User: A loop tyrosine stands out in this site on a lipoyl-binding domain-containing protein from Actinomycetes. How does this antibody Fv meet it?

Target: MVEVLFPMMTGDPQDQGVLTLWLVPDGDAVRPYQVLAEVTIDKFDAEINAPAAGVLTWHVQEGDEVAQGAVIATIA

Starting Fv: VH: DVQLKQSGPGLVQPSQSLSITCTVSGFSLTFRAIHWVRQSPGKGLEWLGVILAAGQTDYNAAFISRLTISKDNSKSQVFFKMNSLQANDTGIYYCGRSDGDIPIPYWGQGTSVTVSS VL: DIQMTQTTSSLSASLGDRVTISCRASQDISGAVNWYQQKPDGTVKLLIYYASRLNSGVPSRFSGSGSGTDYSLTISNLEQEDIATYFCQQDLSTPWTFGGGTKLEIK

Predicted starting complex, target first:
């Protein structure tokens, strides 16, 4: 089981971001480096890629406020 | 209009480092992963590694001890550095961009690298 | 590592022919195979992804098929611009790996 983390996007680790969009449904299979989600923090947007292949399980929902480094999904 | 333009040296002496810059346009590096692939006479096409949109890297285990991929999002540049080059590292090195579930639809023009003593 | 094997290293065909290029994976890859075209000048283009999906801008004479360990790229109605080397590649697991390539020539 591999954890997918909200990335460190700013110089202040206390800054929180938002998961804005899931591009892969909960429970779907993913391939390595497949794009899973879009996130934002302040003015910065980024995509989140799968670190490994497997079945995706969401740990947060679209619109959730998320700490940098927090688990947003798992892949098993 | 997606473009990946590569720069870097064509001739490298043994034991020296290879540095290639992949300059991108038509998209933000925060939205797409950049892969590196080389083609050599002895081993054909080899995937070398990737820098993900969020900045994490993953490397082919055969190269991990001497390869570093980094980027500067504000300059739209991805940097490839490989140390301790030998003759069998001669080949063409490509950067390429992924697109969602499409692995590498966009490729740079390639950088021809010759390692000679 | 998953090995990708293209047993045919070169192939000659005539204009208008239907050509099939084969690729075998060392294990079941569940359709996670992609096909690339490398022109003689070194230009690389993605043709087919996920076994059978046509990439944008690629002519419909290119198609992909297969399942499990056995996959194929088919070119119907071969044209002069199709002179190239064709590579299969798996993206099921890391490291991503390529077949040895099949060089296509027009006779």
């Amino acid at each position: 089981m591999v954890e997918v983390l909200f990335p460190m996007m700013t110089g202040d680790p206390q800054d929180q971001g938002v998961l804005t969009l899931w591009l892969v449904p909960d429970g779907d299979a993913v391939r390595p480096y497949q794009v899973l989600a879009e996130v934002t923090i302040d003015k910065f947007d980024a995509e989140i890629n799968a670190p490994a292949a497997g079945v995706l399980t969401w740990h947060v929902q679209e619109g959730d406020e998320v700490a940098q480094g927090a688990v947003i999904a798992t892949i098993a | 209009d997606v473009q990946l333009k590569q720069s870097g040296p064509g001739l490298v002496q043994p034991s020296q480092s290879l540095s290639i810059t992949c300059t991108v346009s038509g998209f933000s590096l925060t939205f797409r992963a950049i892969h590196w692939v080389r083609q050599s006479p002895g081993k054909g096409l080899e995937w070398l590694g990737v820098i993900l949109a969020a900045g994490q890297t993953d490397y082919n285990a055969a190269f991990i001890s001497r390869l570093t991929i980094s980027k500067d999002n504000s300059k739209s540049q991805v940097f490839f550095k490989m140390n301790s080059l030998q003759a069998n590292d001669t080949g063409i090195y490509y950067c390429g961009r992924s697109d969602g579930d499409i692995p590498i639809p966009y490729w740079g023009q390639g950088t021809s690298v010759t390692v000679s003593s | 590592d998953i090995q990708m094997t293209q047993t045919t290293s070169s192939l000659s065909a005539s204009l208008g022919d239907r050509v099939t290029i084969s690729c075998r994976a060392s294990q079941d890859i569940s359709g996670a195979v992609n096909w690339y075209q490398q022109k003689p000048d070194g230009t690389v283009k993605l043709l087919i992804y996920y076994a059978s999906r046509l990439n944008s801008g690629v002519p419909s004479r290119f198609s992909g098929s297969g399942s499990g360990t056995d996959y194929s790229l088919t070119i119907s109605n071969l044209e002069q611009e199709d002179i190239a080397t064709y590579f299969c590649q798996q993206d099921l697991s890391t490291p991503w790996t390529f077949g040895g390539g099949t060089k296509l020539e027009i006779k």

Model: All structures and binding verdicts here are computed, not measured. Numbering is sequential along each chain; HC and LC mark the antibody's heavy and light chains, and unmarked residues are the target's.

That tyrosine, Y33, sits among HC H35, W47, V50, L52 and D58 and LC T94 and W96. Nearby, R31 forms a salt bridge with LC D91, while HC loops follow the strand from D45 to N49.

User: The first step is HC D58→S/G100→Y. The aspartate hydrogen-bonds to Y33, and the glycine grazes Q34 and V35. Is predicted binding up, down or flat?

Model: Down, with no reliable pose. Serine may fall short of Y33, or tyrosine may crowd the interface.

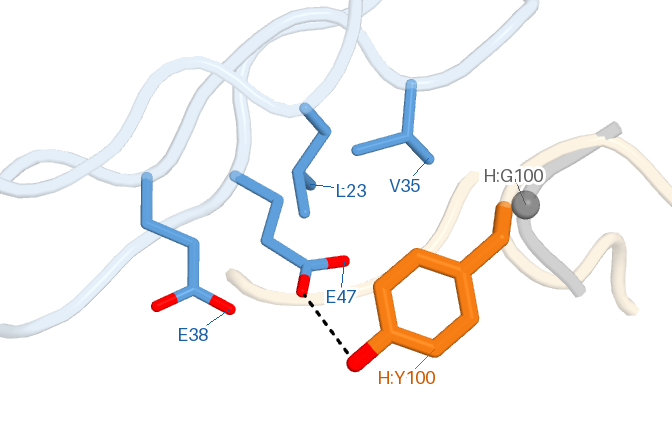
HC G100→Y near target L23, V35, E38 and E47, with the old side chain gray, the new orange and the target blue. Here and below, any dashes link polar atoms that lie close in one sampled model; the description keeps to bonds found in a majority of the models.

User: HC A33 brushes N49, and LC T94 rests against P32 and Y33. Does HC A33→D with LC T94→L strengthen the hold?

Model: No, predicted binding weakens, and the placement becomes uncertain. Added charge or bulk may fit poorly here.

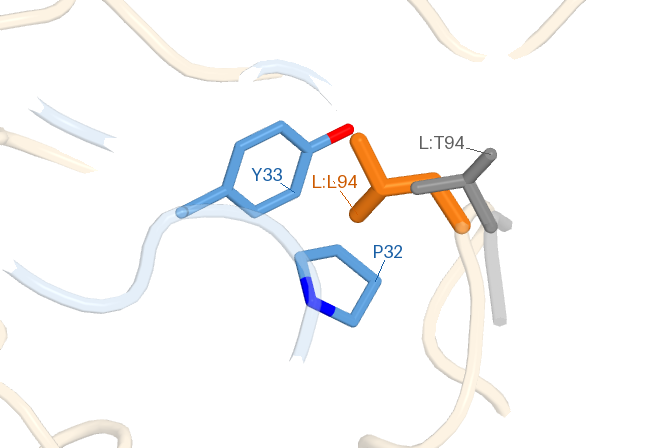
LC T94→L beside target P32 and Y33, overlaid on the parent's pose.

User: LC L92 and S93 both skim P32, the leucine also A53. Does binding survive LC L92→Y/S93→D intact?

Model: Yes, and it is predicted to improve greatly, so this becomes the parent sequence. Both contacts stay light, but HC D101 gains a salt bridge to R31, suggesting an indirect benefit.

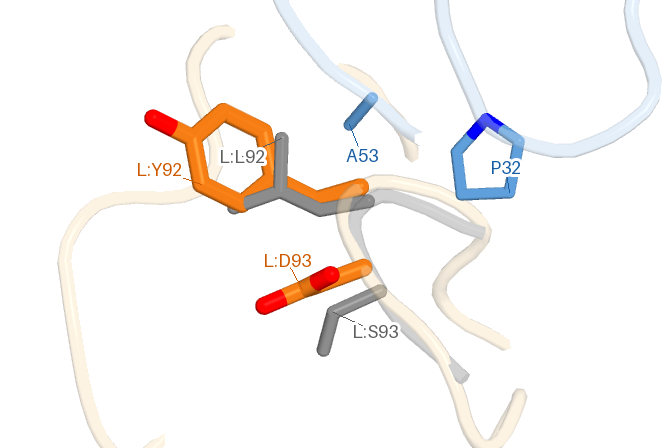
LC L92→Y/S93→D near target P32 and A53.

User: HC T30 hydrogen-bonds to the D45 and E47 backbone and touches A46. HC A53 touches E47, and its backbone bonds to N49. Which way does HC T30→L/A53→R shift affinity?

Model: Sharply downward in the prediction, with no dependable pose. Larger side chains may keep these loops from approaching the strand.

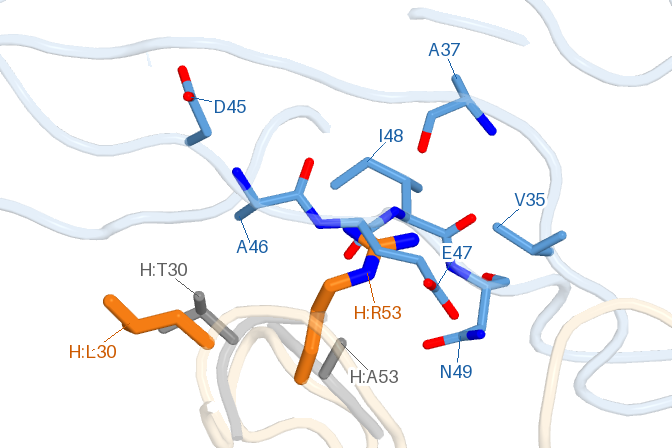
HC T30→L/A53→R along target D45 to N49, overlaid on the parent's pose.

User: LC Y92 lightly touches P32 and A53. With LC Y92→Q, is it up, down or flat?

Model: Flat, as modelled, so the parent sequence stays. Glutamine also grazes R31, and HC D101 loses its salt bridge. The aromatic ring appears dispensable.

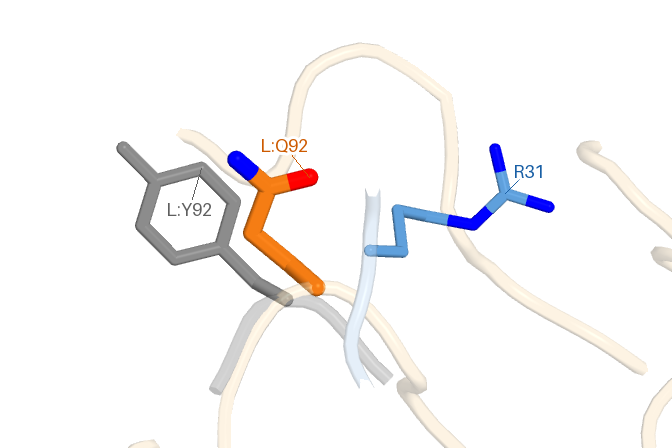
LC Y92→Q near target R31.

User: Does HC T30→S/A33→G strengthen binding? The threonine lies along D45 to E47, and the alanine brushes N49.

Model: No, predicted binding weakens. Serine keeps the hydrogen bonds but loses A46, and glycine makes no lasting contact. The HC A53 bond to N49 and HC D101 bonds to R31 also go. Trimming methyl groups may loosen the loop.

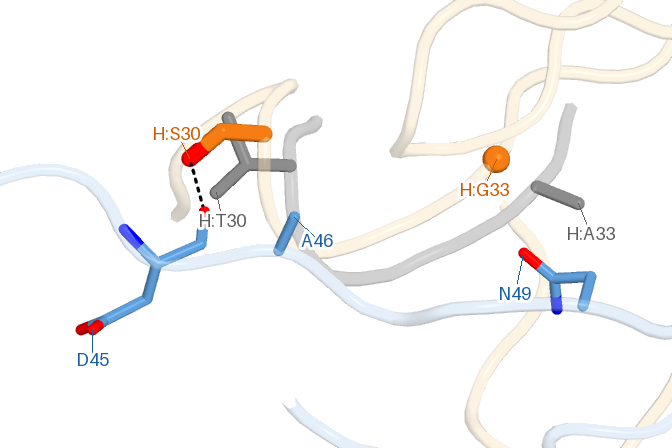
HC T30→S/A33→G near target D45, A46 and N49.

User: HC F31 lies against D45 and A46, and HC L52 against Y33 and N49. Does binding survive HC F31→K/L52→V?

Model: No, it is expected to weaken greatly. Lysine shifts to E47, valine keeps only N49, and LC T94 trades a hydrogen bond with Y33 for packing. Lost nonpolar coverage is a plausible cause.

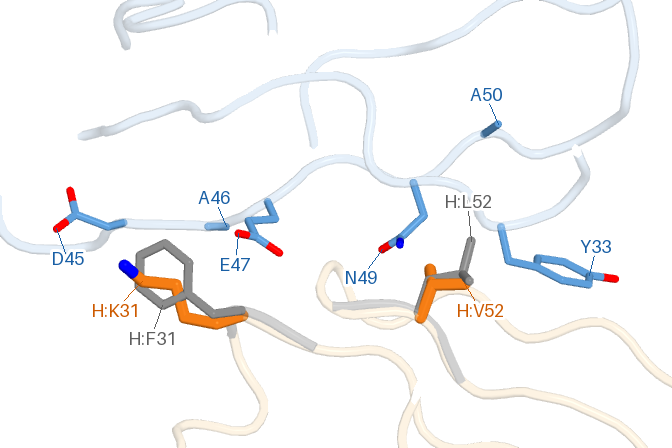
HC F31→K/L52→V near target Y33, D45, A46, E47 and N49.

User: HC S28 has no stable contact, while HC A53 meets E47 and N49. Predict the direction for HC S28→P/A53→G.

Model: Upward; affinity likely rises, and both mutations enter the parent sequence. Proline stays off the target, and glycine keeps the N49 bond. HC A33 gains a backbone bond to E47 as HC R32 loses its salt bridge there. Proline may stiffen its loop, or glycine allow a closer fit.

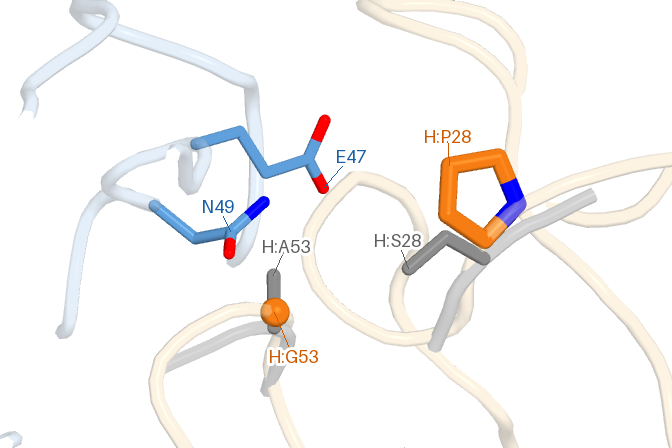
HC S28→P/A53→G with target E47 and N49.

User: HC D58 touches and hydrogen-bonds to Y33. Up, down or flat for HC D58→N?

Model: Far down, by prediction. Asparagine keeps both interactions, so contacts don't explain it. The negative charge may matter, perhaps by making a better hydrogen-bond acceptor.

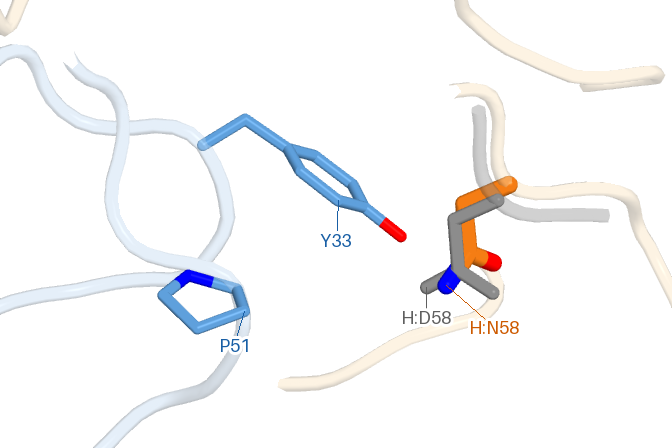
HC D58→N beside target Y33 and P51.

User: HC T30 bonds to the strand, and HC G100 skims Y33, Q34 and V35. Does HC T30→F/G100→H tighten the hold?

Model: No, modelled binding is much weaker. Phenylalanine moves to M9 and F44, while histidine and HC R32 engage E47. The backbone bonds from HC T30, A33 and G53 vanish, and the new contacts apparently cannot replace them.

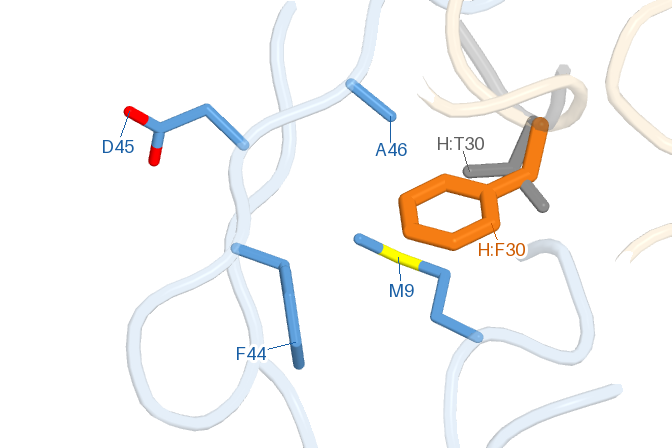
HC T30→F with target M9, F44, D45 and A46, the parent overlaid on the new pose.

User: LC Y50 leans on R31. Does binding come through LC Y50→Q intact?

Model: No, it weakens in the prediction. Glutamine makes no lasting contact, and HC D101 loses R31 and Q34. The ring probably holds the arginine in position for that aspartate.

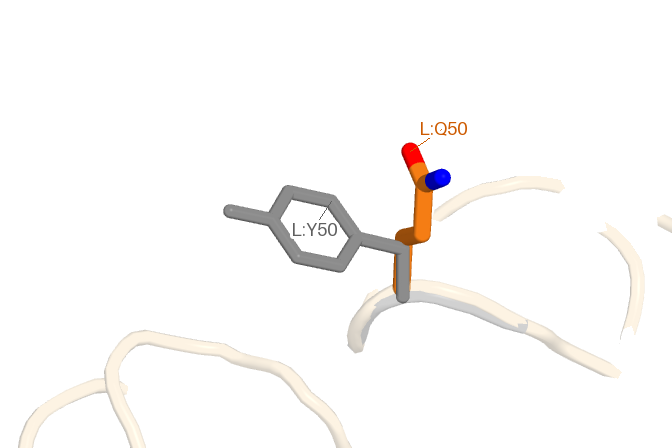
LC Y50→Q, the parent overlaid on the new pose, with no target residue close enough to draw.

User: HC R32 now only grazes E47, and LC T94 skims P32 and Y33. Where does HC R32→Y with LC T94→E send affinity?

Model: Steeply downward, as computed. Both light contacts persist, but HC F31 loses E38 and HC A33 its bond to E47. Removing positive charge and adding negative may suit this acidic target poorly.

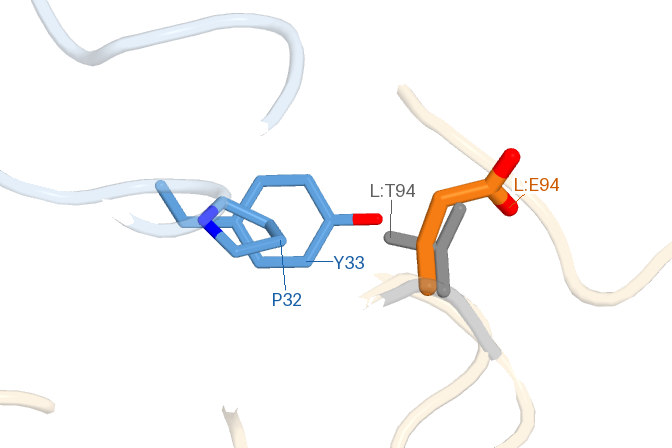
LC T94→E beside target P32 and Y33.

User: HC F31 covers E38, D45 and A46, and LC Y92 brushes P32 and A53. Up, down or flat for HC F31→K with LC Y92→L?

Model: Well down in the model. Leucine keeps the light contacts, while lysine merely grazes E38 and E47. This acidic patch seems to prefer a broad ring to an opposite charge, though the mutation is not isolated.

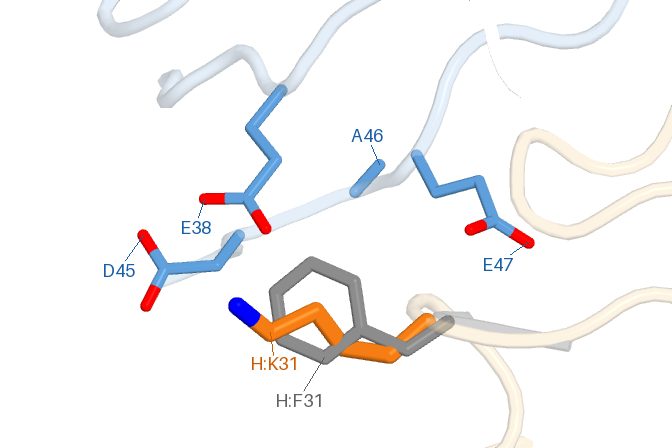
HC F31→K near target E38, D45, A46 and E47.

User: LC P95 has no persistent target contact. Does LC P95→E strengthen binding?

Model: Yes, predicted binding strengthens greatly, giving a new parent sequence. Glutamate stays off the target, but neighboring LC T94 gains a backbone bond to Y33, perhaps because the loop relaxes without proline. This comes despite HC A33 losing its E47 bond and LC R53 nearing the like-charged R31.

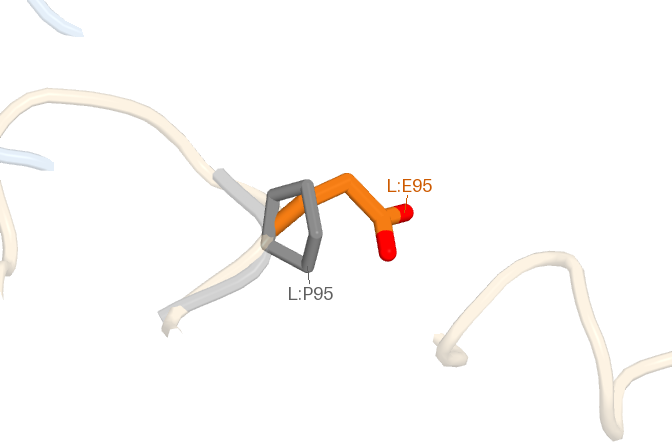
LC P95→E, with no target residue close enough to draw.

User: HC G53 bonds to N49 through its backbone, and LC Y50 rests on R31. Does binding survive HC G53→F with LC Y50→F?

Model: No, it is predicted to weaken severely, with no trustworthy pose. A ring may not fit against the strand, though the lost tyrosine hydroxyl could also matter.

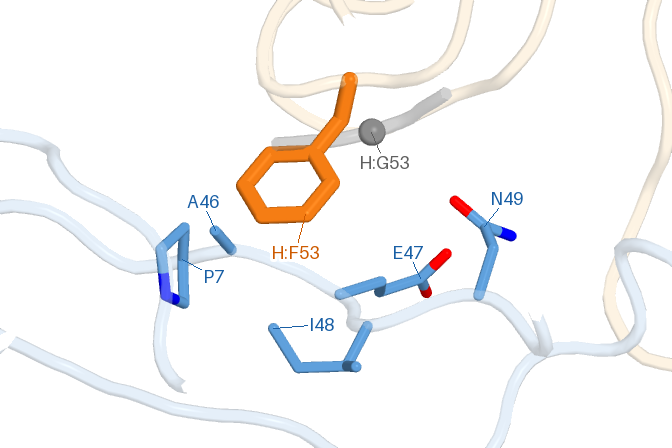
HC G53→F near target P7 and A46 to N49.

User: HC D58 bonds to Y33, and HC G100 now pairs with the V35 backbone. Predict the direction for HC D58→N/G100→L.

Model: Downward; affinity likely drops. Both bonds remain and HC R32 regains its E47 salt bridge, so contacts offer no explanation. The asparagine, unfavorable alone earlier, is a reasonable suspect.

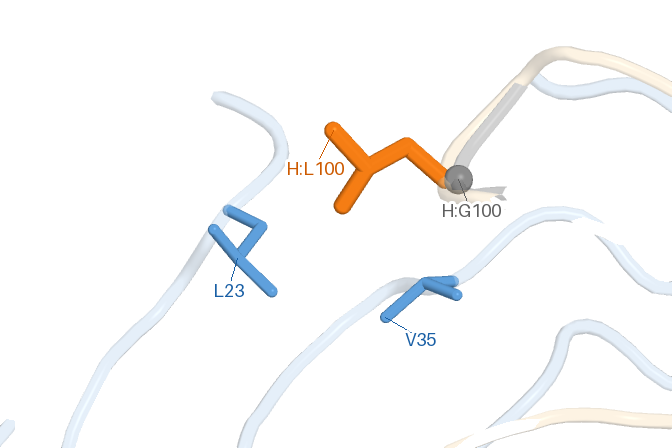
HC G100→L near target L23 and V35.

User: HC R32 lightly touches E47. Is HC R32→Y alone up, down or flat?

Model: Far down, as predicted. Tyrosine makes no stable contact, although HC F31 picks up E47. Arginine may attract the acidic strand even without a steady salt bridge.

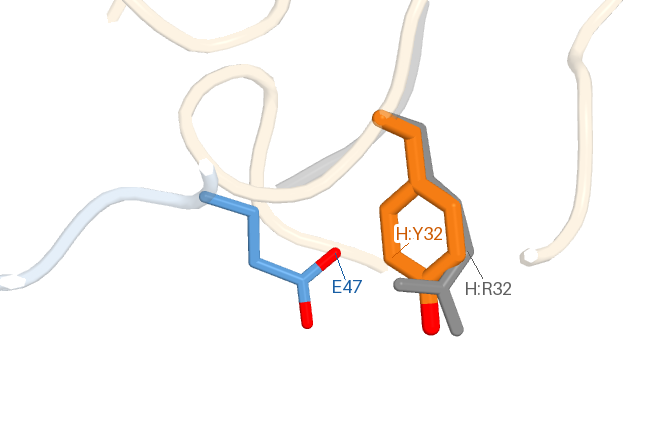
HC R32→Y near target E47.

User: Which design comes out best, and what does this target want?

Model: The best carries HC S28→P/A53→G and LC L92→Y/S93→D/P95→E. Its modelled interface is confident, and its predicted binding far exceeds that of the starting Fv.

Final Fv: VH: DVQLKQSGPGLVQPSQSLSITCTVSGFPLTFRAIHWVRQSPGKGLEWLGVILGAGQTDYNAAFISRLTISKDNSKSQVFFKMNSLQANDTGIYYCGRSDGDIPIPYWGQGTSVTVSS VL: DIQMTQTTSSLSASLGDRVTISCRASQDISGAVNWYQQKPDGTVKLLIYYASRLNSGVPSRFSGSGSGTDYSLTISNLEQEDIATYFCQQDYDTEWTFGGGTKLEIK

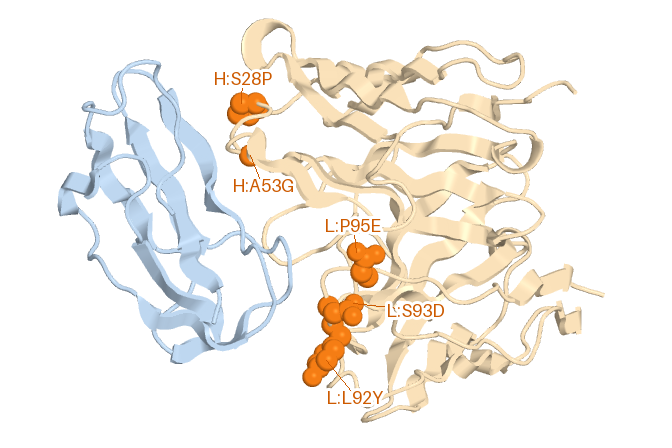
The final complex, with the target pale blue, the binder pale orange and side chains changed from the start as orange spheres.

The predictions favor enclosing Y33 with HC H35, W47, V50 and L52 and LC W96, with hydrogen bonds from an aspartate at HC 58 and the LC T94 backbone. For R31, they favor acids at HC 101 and LC 91 and tyrosine at LC 50. Along the D45 to N49 strand, they favor threonine at HC 30, an aromatic at HC 31, arginine at HC 32 and glycine at HC 53, though only the arginine is tested alone. Away from direct contact, they prefer glutamate to proline at LC 95.

They disfavor asparagine at HC 58, glutamine at LC 50 and tyrosine at HC 32. On evidence from paired mutations only, they also argue against bulky side chains at HC 30, 53 and 100, where the binder's backbone bonds directly to the target.